# A nanobody against a GntR-type helix-turn-helix protein

A helical surface that mixes charged side chains with small nonpolar patches poses a chemical problem: a binder must cover the patches without stripping water from charges it cannot satisfy. Such a site, on an HTH gntR-type domain-containing protein from the Terrabacteria group, was the target of this nanobody. All structures and binding effects described here were calculated, and only experiments could confirm them.

Target sequence: MSGTVHPDNKPLFIQIKEKIEDQIVNDLLLEGEQVPSTTQLSQFYKINHITVLKGINLLVDAGLIYKKRGVGMFVAEGAKEMLLRTRKSAFAEHYVVPMVQEADKLGLSTDELFQIITQLKGSDPHES

Starting nanobody: QVKLEESGGGLVQAGGSLRLSCAASGSTSSLLSMGWFRQAPGKEREFVADINSKFGITYYADSVKGRFTIYRDNYKNTVYLQMNSLKPEDTAVYYCNATLRIYYTPYWGQGTQVTVSS

This is the structural model for those sequences.
Amino acid sequence: MSGTVHPDNKPLFIQIKEKIEDQIVNDLLLEGEQVPSTTQLSQFYKINHITVLKGINLLVDAGLIYKKRGVGMFVAEGAKEMLLRTRKSAFAEHYVVPMVQEADKLGLSTDELFQIITQLKGSDPHES
Amino acid sequence: QVKLEESGGGLVQAGGSLRLSCAASGSTSSLLSMGWFRQAPGKEREFVADINSKFGITYYADSVKGRFTIYRDNYKNTVYLQMNSLKPEDTAVYYCNATLRIYYTPYWGQGTQVTVSS
């Protein structure tokens, strides 16, 4: 993952939250592993402690990480599954709904659309 | 904030049915999804079923497909889990879950016990 964050359309504390989530989803932070401390994250991303803590608290409130008093923060059991389930639901809204709406505009039937999807998921982009 | 109120748990014989309910209140216009997880004693919490709040698209764990049905009443911001053909291995605390569209913030109910006797 990138070692810097940049000002963009998202608040910095959301960017911190998402970077940790991506590490969990991509198996760079495994369930039960220790999450970098607020100080380490602040130094690494060059963001003040209060902003990092705000992002961390979102992860704690979501049950994706937990704190052990006097030890540190750790990835919760089931965190990856929870994140993937959420991403599947968002996938439908962000990608499938627009696809279906465009298909309706083009007069593609459900059967025609299903045939396209089946061919694509059956394809191996590494075959030549 | 979202508040979740669960009901419908209880004791049932194997082969029987139960319906769980979860009513969401508060800032519900931004919900992405609502659904159910369960946790049996000594086991990890596991996904059961989920329904997309806007489009009603459903997802099920393989262990419950064909036996459980999730559905919603969008007017009341309530989701239901119809559990049929119950087995002793369905015994668990069932937790309602709601996820906001923005930042995917989850909310959890307090859980309701389902016990399936042989």
């Amino acid at each position: 993952m990138s070692g810097t964050v940049h000002p963009d359309n998202k608040p910095l504390f959301i960017q911190i939250k998402e970077k940790i989530e991506d590490q969990i989803v991509n198996d760079l932070l495994l369930e039960g592993e220790q999450v970098p401390s607020t100080t380490q994250l602040s130094q690494f991303y060059k963001i003040n402690h209060i902003t990092v803590l705000k992002g961390i608290n979102l992860l704690v409130d979501a049950g994706l990480i937990y704190k052990k008093r006097g030890v540190g923060m750790f990835v919760a059991e089931g965190a990856k599954e929870m994140l993937l389930r959420t991403r599947k639901s968002a996938f439908a809204e962000h990608y499938v709904v627009p696809m279906v709406q465009e298909a309706d505009k083009l007069g593609l039937s459900t059967d025609e659309l299903f045939q396209i999807i089946t061919q694509l998921k059956g394809s191996d982009p590494h075959e030549s | 904030q979202v508040k979740l109120e669960e009901s419908g748990g209880g004791l049932v014989q194997a082969g029987g049915s139960l319906r769980l309910s979860c009513a969401a209140s508060g800032s519900t216009s931004s919900l992405l999804s609502m659904g159910w997880f369960r946790q049996a004693p000594g086991k990890e919490r596991e996904f059961v079923a989920d329904i997309n709040s806007k489009f009603g698209i459903t997802y099920y764990a393989d262990s419950v497909k064909g036996r459980f049905t999730i559905y919603r009443d969008n007017y009341k911001n309530t989701v239901y889990l119809q559990m049929n053909s119950l087995k002793p291995e369905d015994t668990a605390v069932y937790y309602c879950n709601a996820t906001l569209r923005i930042y995917y913030t989850p909310y959890w109910g307090q859980g309701t016990q389902v016990t399936v006797s042989s």

Residues are numbered sequentially along each chain, without an antibody numbering scheme. Every swap was made in the nanobody, and each design was built on and compared with the best one so far, called the template.

In the starting model, nanobody D50 (CDR2) and R101 (CDR3) formed salt bridges with target R85 and E93, respectively. Framework F37 and F47 also lay against that arginine, while CDR1 residue L32 covered target S89 and A90.

## CDR2 and CDR3 along the target helices

The first design, F55Y+P106A, was a better predicted binder than the starting nanobody. In CDR2, tyrosine lay against target E93 and V97 just as phenylalanine had. In CDR3, alanine kept the proline's contact with target A62 but no longer reached M82. These contacts did not explain the gain, and both swaps entered the template.

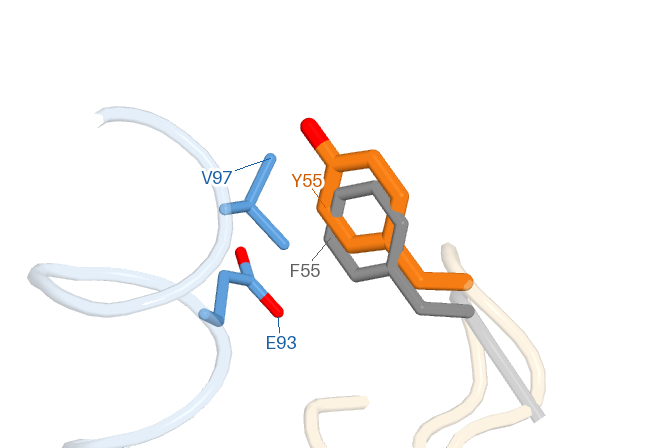
F55Y beside target E93 and V97, with the old side chain in gray, the new one in orange and target residues in blue. Only one of the repeated predictions is pictured each time, with dashes for its possible hydrogen bonds; the text counts only contacts that most of the models share.

D50S+T99Y was expected to be a weaker binder. D50 had paired with target R85 and hydrogen-bonded to S89, whereas serine made no lasting contact. In CDR3, T99 gave up its own hydrogen bond to R85, and the tyrosine rested on target T86 instead. The loss of polar partners for the arginine, the added bulk, or both may have been responsible.

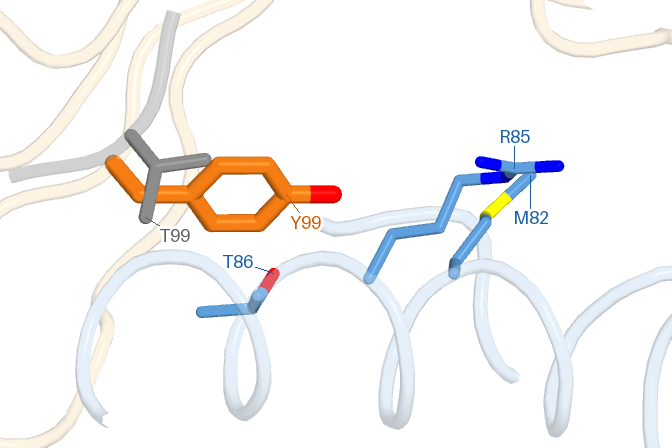
T99Y with target M82, R85 and T86.

T99S+Y103M, both in CDR3, also gave a poorer predicted binder. In the template, T99 hydrogen-bonded to target R85, and Y103 covered target P11 and I14 while its backbone bonded to K17. A flexible methionine might cover that patch less well than a flat ring, but the variant could not be placed reliably, so its contacts were unknown.

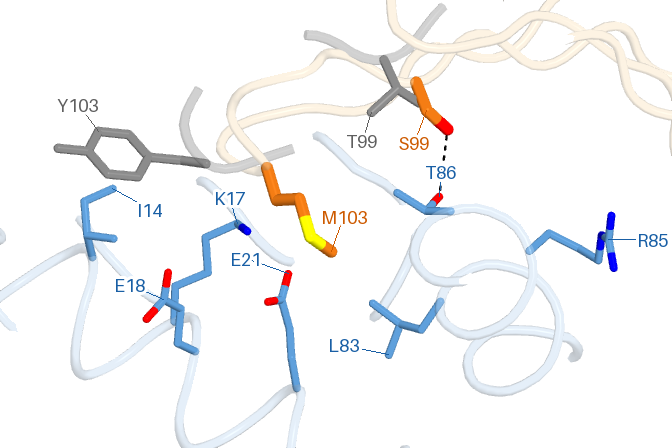
Y103M and T99S with target residues including I14, K17, R85 and T86.

With Y55F+Y103D, the nanobody was expected to be a weaker binder. The restored phenylalanine still met target E93 and V97. Aspartate preserved the backbone hydrogen bond to target K17, which needs no particular side chain, but lost the contacts with P11 and I14. A short, charged group was plausibly a bad match for these nonpolar residues.

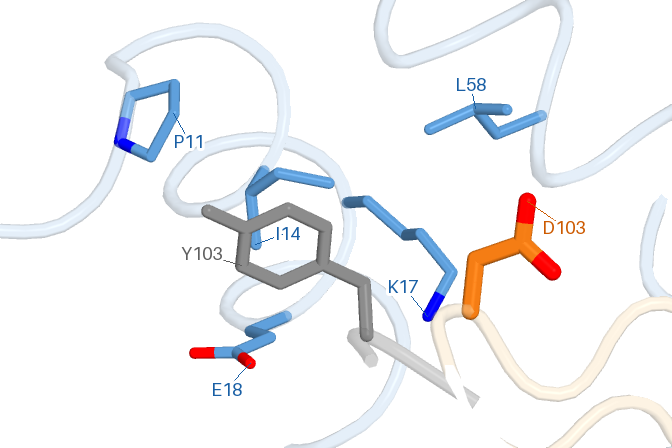
Y103D among target P11, I14, K17, E18 and L58.

T28V+Y55F was neither a better nor a poorer predicted binder, and the template was kept. Position 28 in CDR1 stayed clear of the target, and either ring at 55 touched target E93 and V97. The tyrosine hydroxyl thus seemed dispensable, which pointed to Y103D as the likelier cause of the preceding loss.

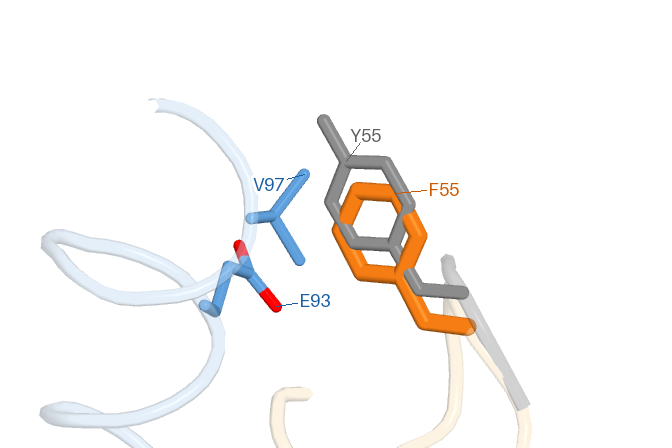
Y55F next to target E93 and V97.

The CDR2 pair D50Q+N52G was expected to bind about as well as the template and was not adopted. Glutamine only grazed target R85 and S89, giving up the salt bridge and hydrogen bond of D50, and glycine lost the hydrogen bond from N52 to target E93. Polar bonds often do little more than repay the cost of displacing water, which may explain the tolerance. The result also cautioned against blaming the decline of D50S+T99Y on the salt bridge alone.

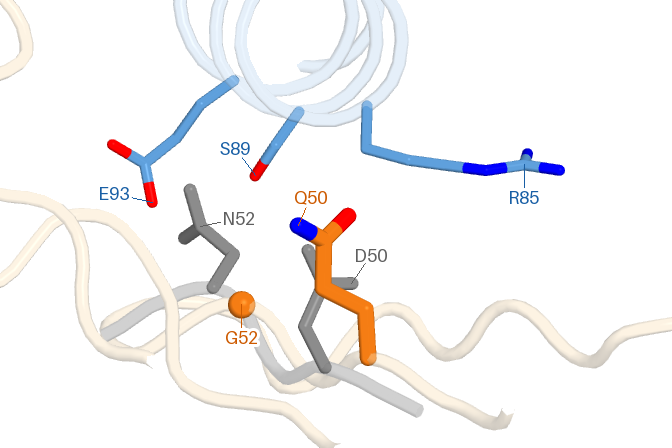
D50Q and N52G with target R85, S89 and E93.

## Around target S89 and E93

N52L+Y104H was expected to be a stronger binder. Leucine replaced the hydrogen bond to target E93 with close contacts to S89 and E93. In CDR3, histidine kept the tyrosine's contacts with target T86 and A90 but not H94, and framework W108 gained a contact with target A62. Nonpolar coverage of the helix may have helped, although neither swap was tested alone. This design became the template.

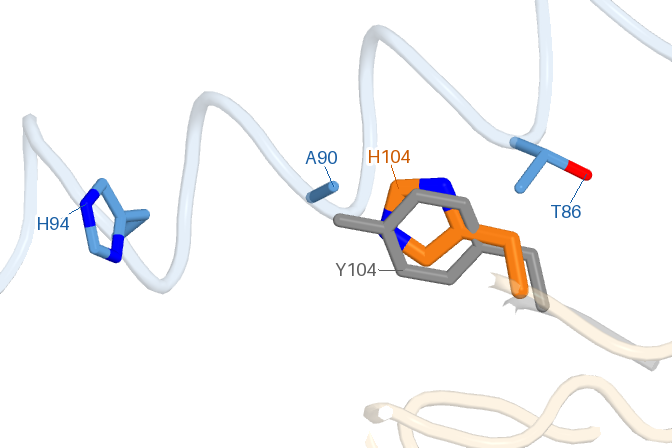
Y104H near target T86, A90 and H94.

L32G+Y103I produced a much poorer predicted binder. L32 had covered target S89, A90 and E93, while Y103 had spanned target K10, P11 and I14. No dependable model of the new complex emerged. Removing one side chain and exchanging a ring for a branched one probably reduced coverage of separate patches, in unknown proportions.

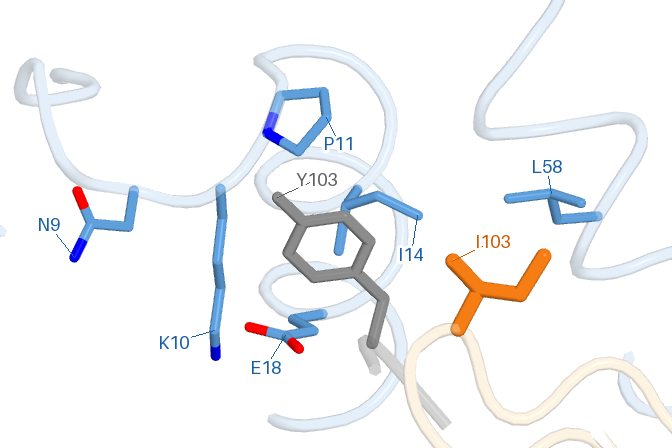
Y103I with target residues including K10, P11 and I14.

The single swap L52K was expected to make a far weaker binder. The leucine's contacts with target S89 and E93 gave way to an uncertain binding mode. Lysine might seem a natural partner for the glutamate, but target R85 was also nearby. Since asparagine and glycine had been accommodated here, the difficulty was perhaps fitting a long, charged side chain, beyond simply losing leucine.

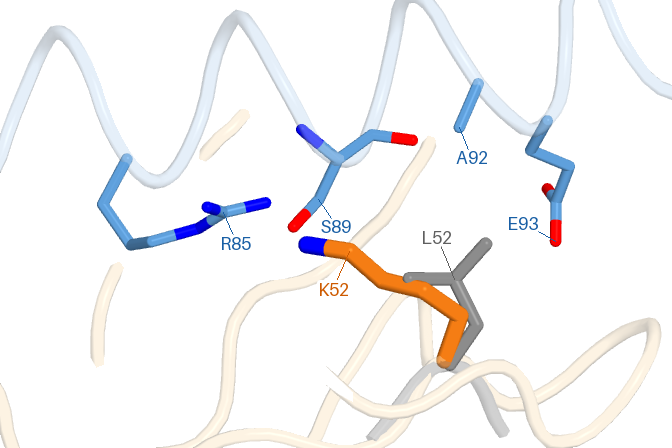
L52K laid onto the earlier design's pose, with target R85, S89, A92 and E93.

Y59V+R101G was likewise a much poorer predicted binder. Y59 in CDR2 had rested against target R85, and R101 had both touched and ion-paired with target E93. Valine is much shorter than tyrosine and glycine has no side chain, so both interactions were probably lost, although the variant's position was too uncertain to show this.

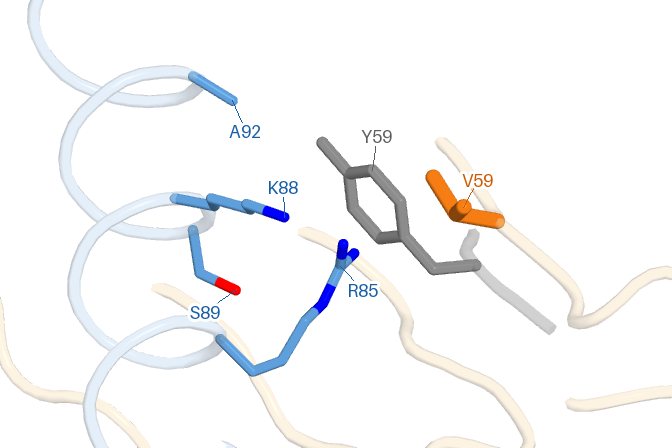
Y59V with target R85, K88, S89 and A92.

For L32N+A106I, the expectation was a far weaker binder. Asparagine put a polar amide where leucine had covered target S89, A90 and E93, and isoleucine added bulk where alanine had met target A62. Poorer nonpolar contact or crowding could each have contributed, but there was no trustworthy model to distinguish them.

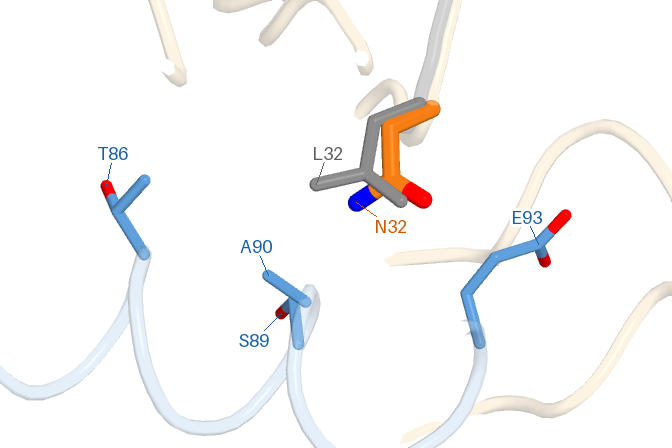
L32N facing target T86, S89, A90 and E93.

L52A+Y55D was a much poorer predicted binder, with no well-defined placement on the target. The swaps shortened the side chain that had met target S89 and E93 and removed the ring lying on E93 and V97. Aspartate would also bring a negative charge toward that glutamate, a plausible penalty that could not be separated from the loss of leucine.

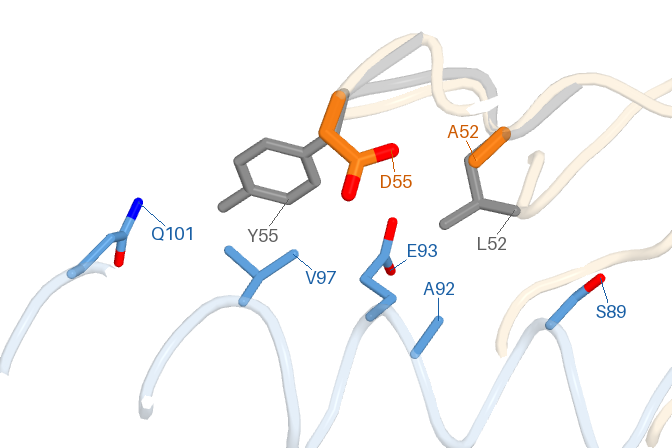
Y55D and L52A laid onto the earlier design's pose, with target S89, A92, E93, V97 and Q101.

R101Y alone was expected to be a far weaker binder. Tyrosine still touched target E93 but could not form the arginine's salt bridge, and a new hydrogen bond from nanobody Y55 to target Q101 did not compensate. With several uncharged nanobody side chains already around it, the glutamate seemed to need a positive partner. That inference also fitted the result for Y59V+R101G.

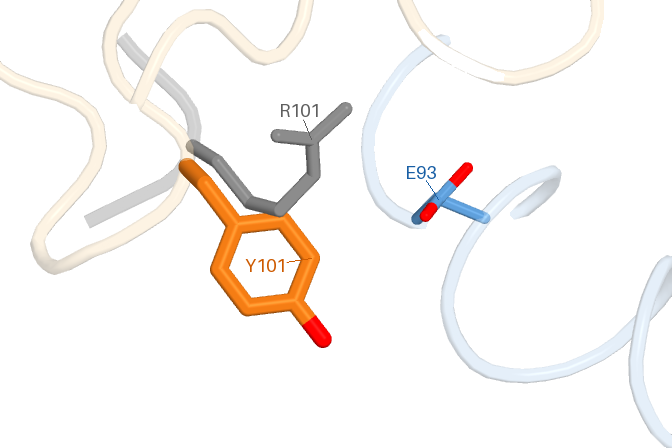
R101Y beside target E93.

L32F+Y59I yielded a poorer predicted binder. Phenylalanine retained the leucine's contacts with target S89, A90 and E93, whereas isoleucine met S89 instead of R85. Elsewhere, the salt bridge from nanobody D50 to target R85 disappeared, as did the contact between nanobody W108 and target A62. Either swap might have shifted how the nanobody sat.

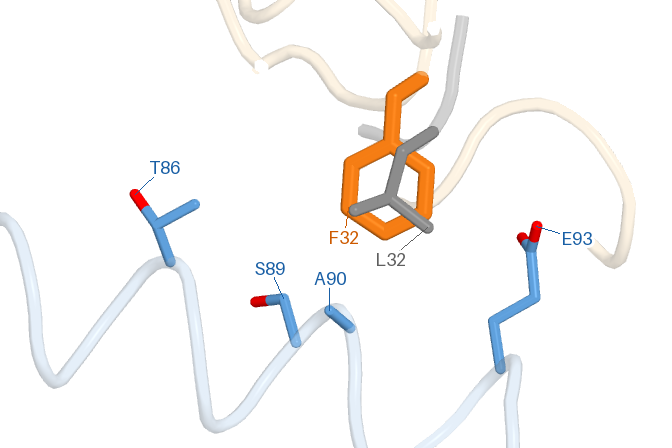
L32F against target T86, S89, A90 and E93.

## CDR1 and the flanks of CDR3

S33T+T99V was a better predicted binder and replaced the template. In CDR1, threonine brushed target S89, where serine had made no persistent contact. T99 by then only skimmed target T86, without its earlier bond to R85, and the similarly shaped valine did the same. Such faint contacts did not account for the gain, which may have arisen from packing within the nanobody.

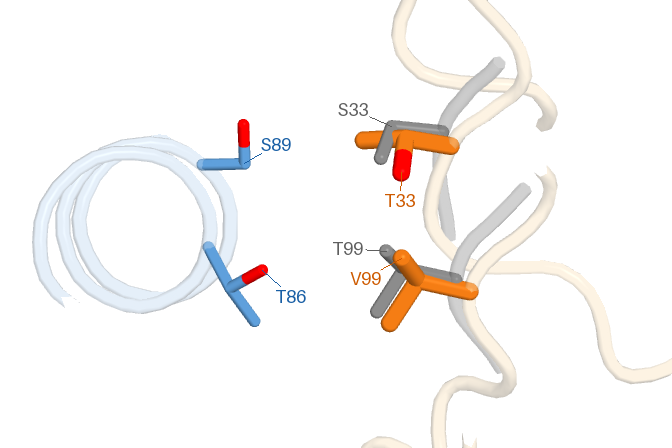
T99V and S33T with target T86 and S89.

On its own, L32S was expected to be a much weaker binder. Serine formed a hydrogen bond to target E93 but gave up the leucine's coverage of S89, A90 and E93. Added contacts from nanobody R101 to target E93 and from nanobody H104 to target A90 did not make up the difference. Position 32 appeared to need nonpolar bulk, consistent with the large losses in the designs carrying glycine or asparagine and the smaller loss in the one carrying phenylalanine.

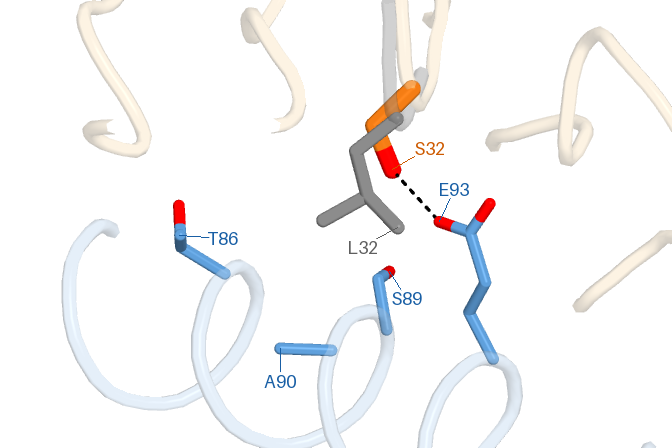
L32S with target T86, S89, A90 and E93.

T105I, in CDR3, was expected to be a stronger binder and was carried forward. Threonine and isoleucine each made only glancing contact with target L58. A more hydrophobic neighbor might suit that leucine, but the contacts themselves showed no clear reason for the improvement.

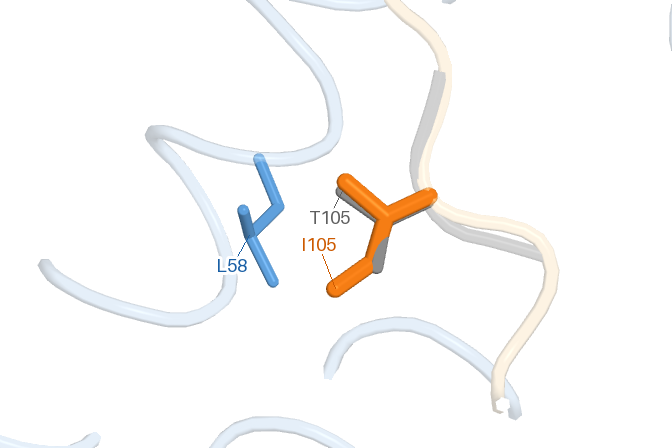
T105I near target L58.

## The complete interface

The T105I design was the best overall and a far better predicted binder than the starting nanobody, with a confidently modelled interface. It carried S33T+N52L+F55Y+T99V+Y104H+T105I+P106A.

Final nanobody: QVKLEESGGGLVQAGGSLRLSCAASGSTSSLLTMGWFRQAPGKEREFVADILSKYGITYYADSVKGRFTIYRDNYKNTVYLQMNSLKPEDTAVYYCNAVLRIYHIAYWGQGTQVTVSS

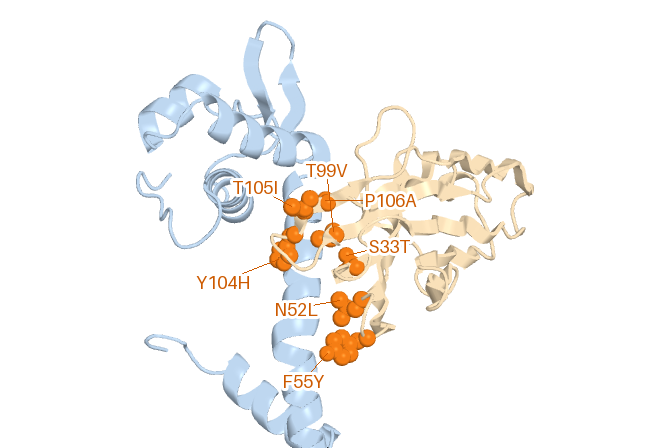
The final complex, with the target in pale blue, the nanobody in pale orange and side chains that differ from the start as orange spheres.

The predictions favored nonpolar coverage of the target helix around S89, A90 and E93, together with a positive partner for E93. Single swaps gave the clearest support for nanobody L32, L52 and R101. Paired swaps suggested keeping aromatic rings at nanobody position 55, against target E93 and V97, at 59, against R85, and at 103, over K10, P11 and I14.

Nanobody F47 and D50 also engaged target R85, although the salt bridge appeared replaceable. H104 met target T86, while A106 and the framework residues F37 and W108 covered the patch formed by target A62 and M82. Isoleucine was preferred to threonine at nanobody position 105, and valine at 99 was favored in combination with T33.

The predictions argued against a small or polar residue at nanobody position 32, lysine at 52 and loss of the positive charge at 101. Less directly, they disfavored aspartate at 55 or 103. On this surface, a new hydrogen bond did not make up for losing a well-placed leucine or the salt bridge to target E93.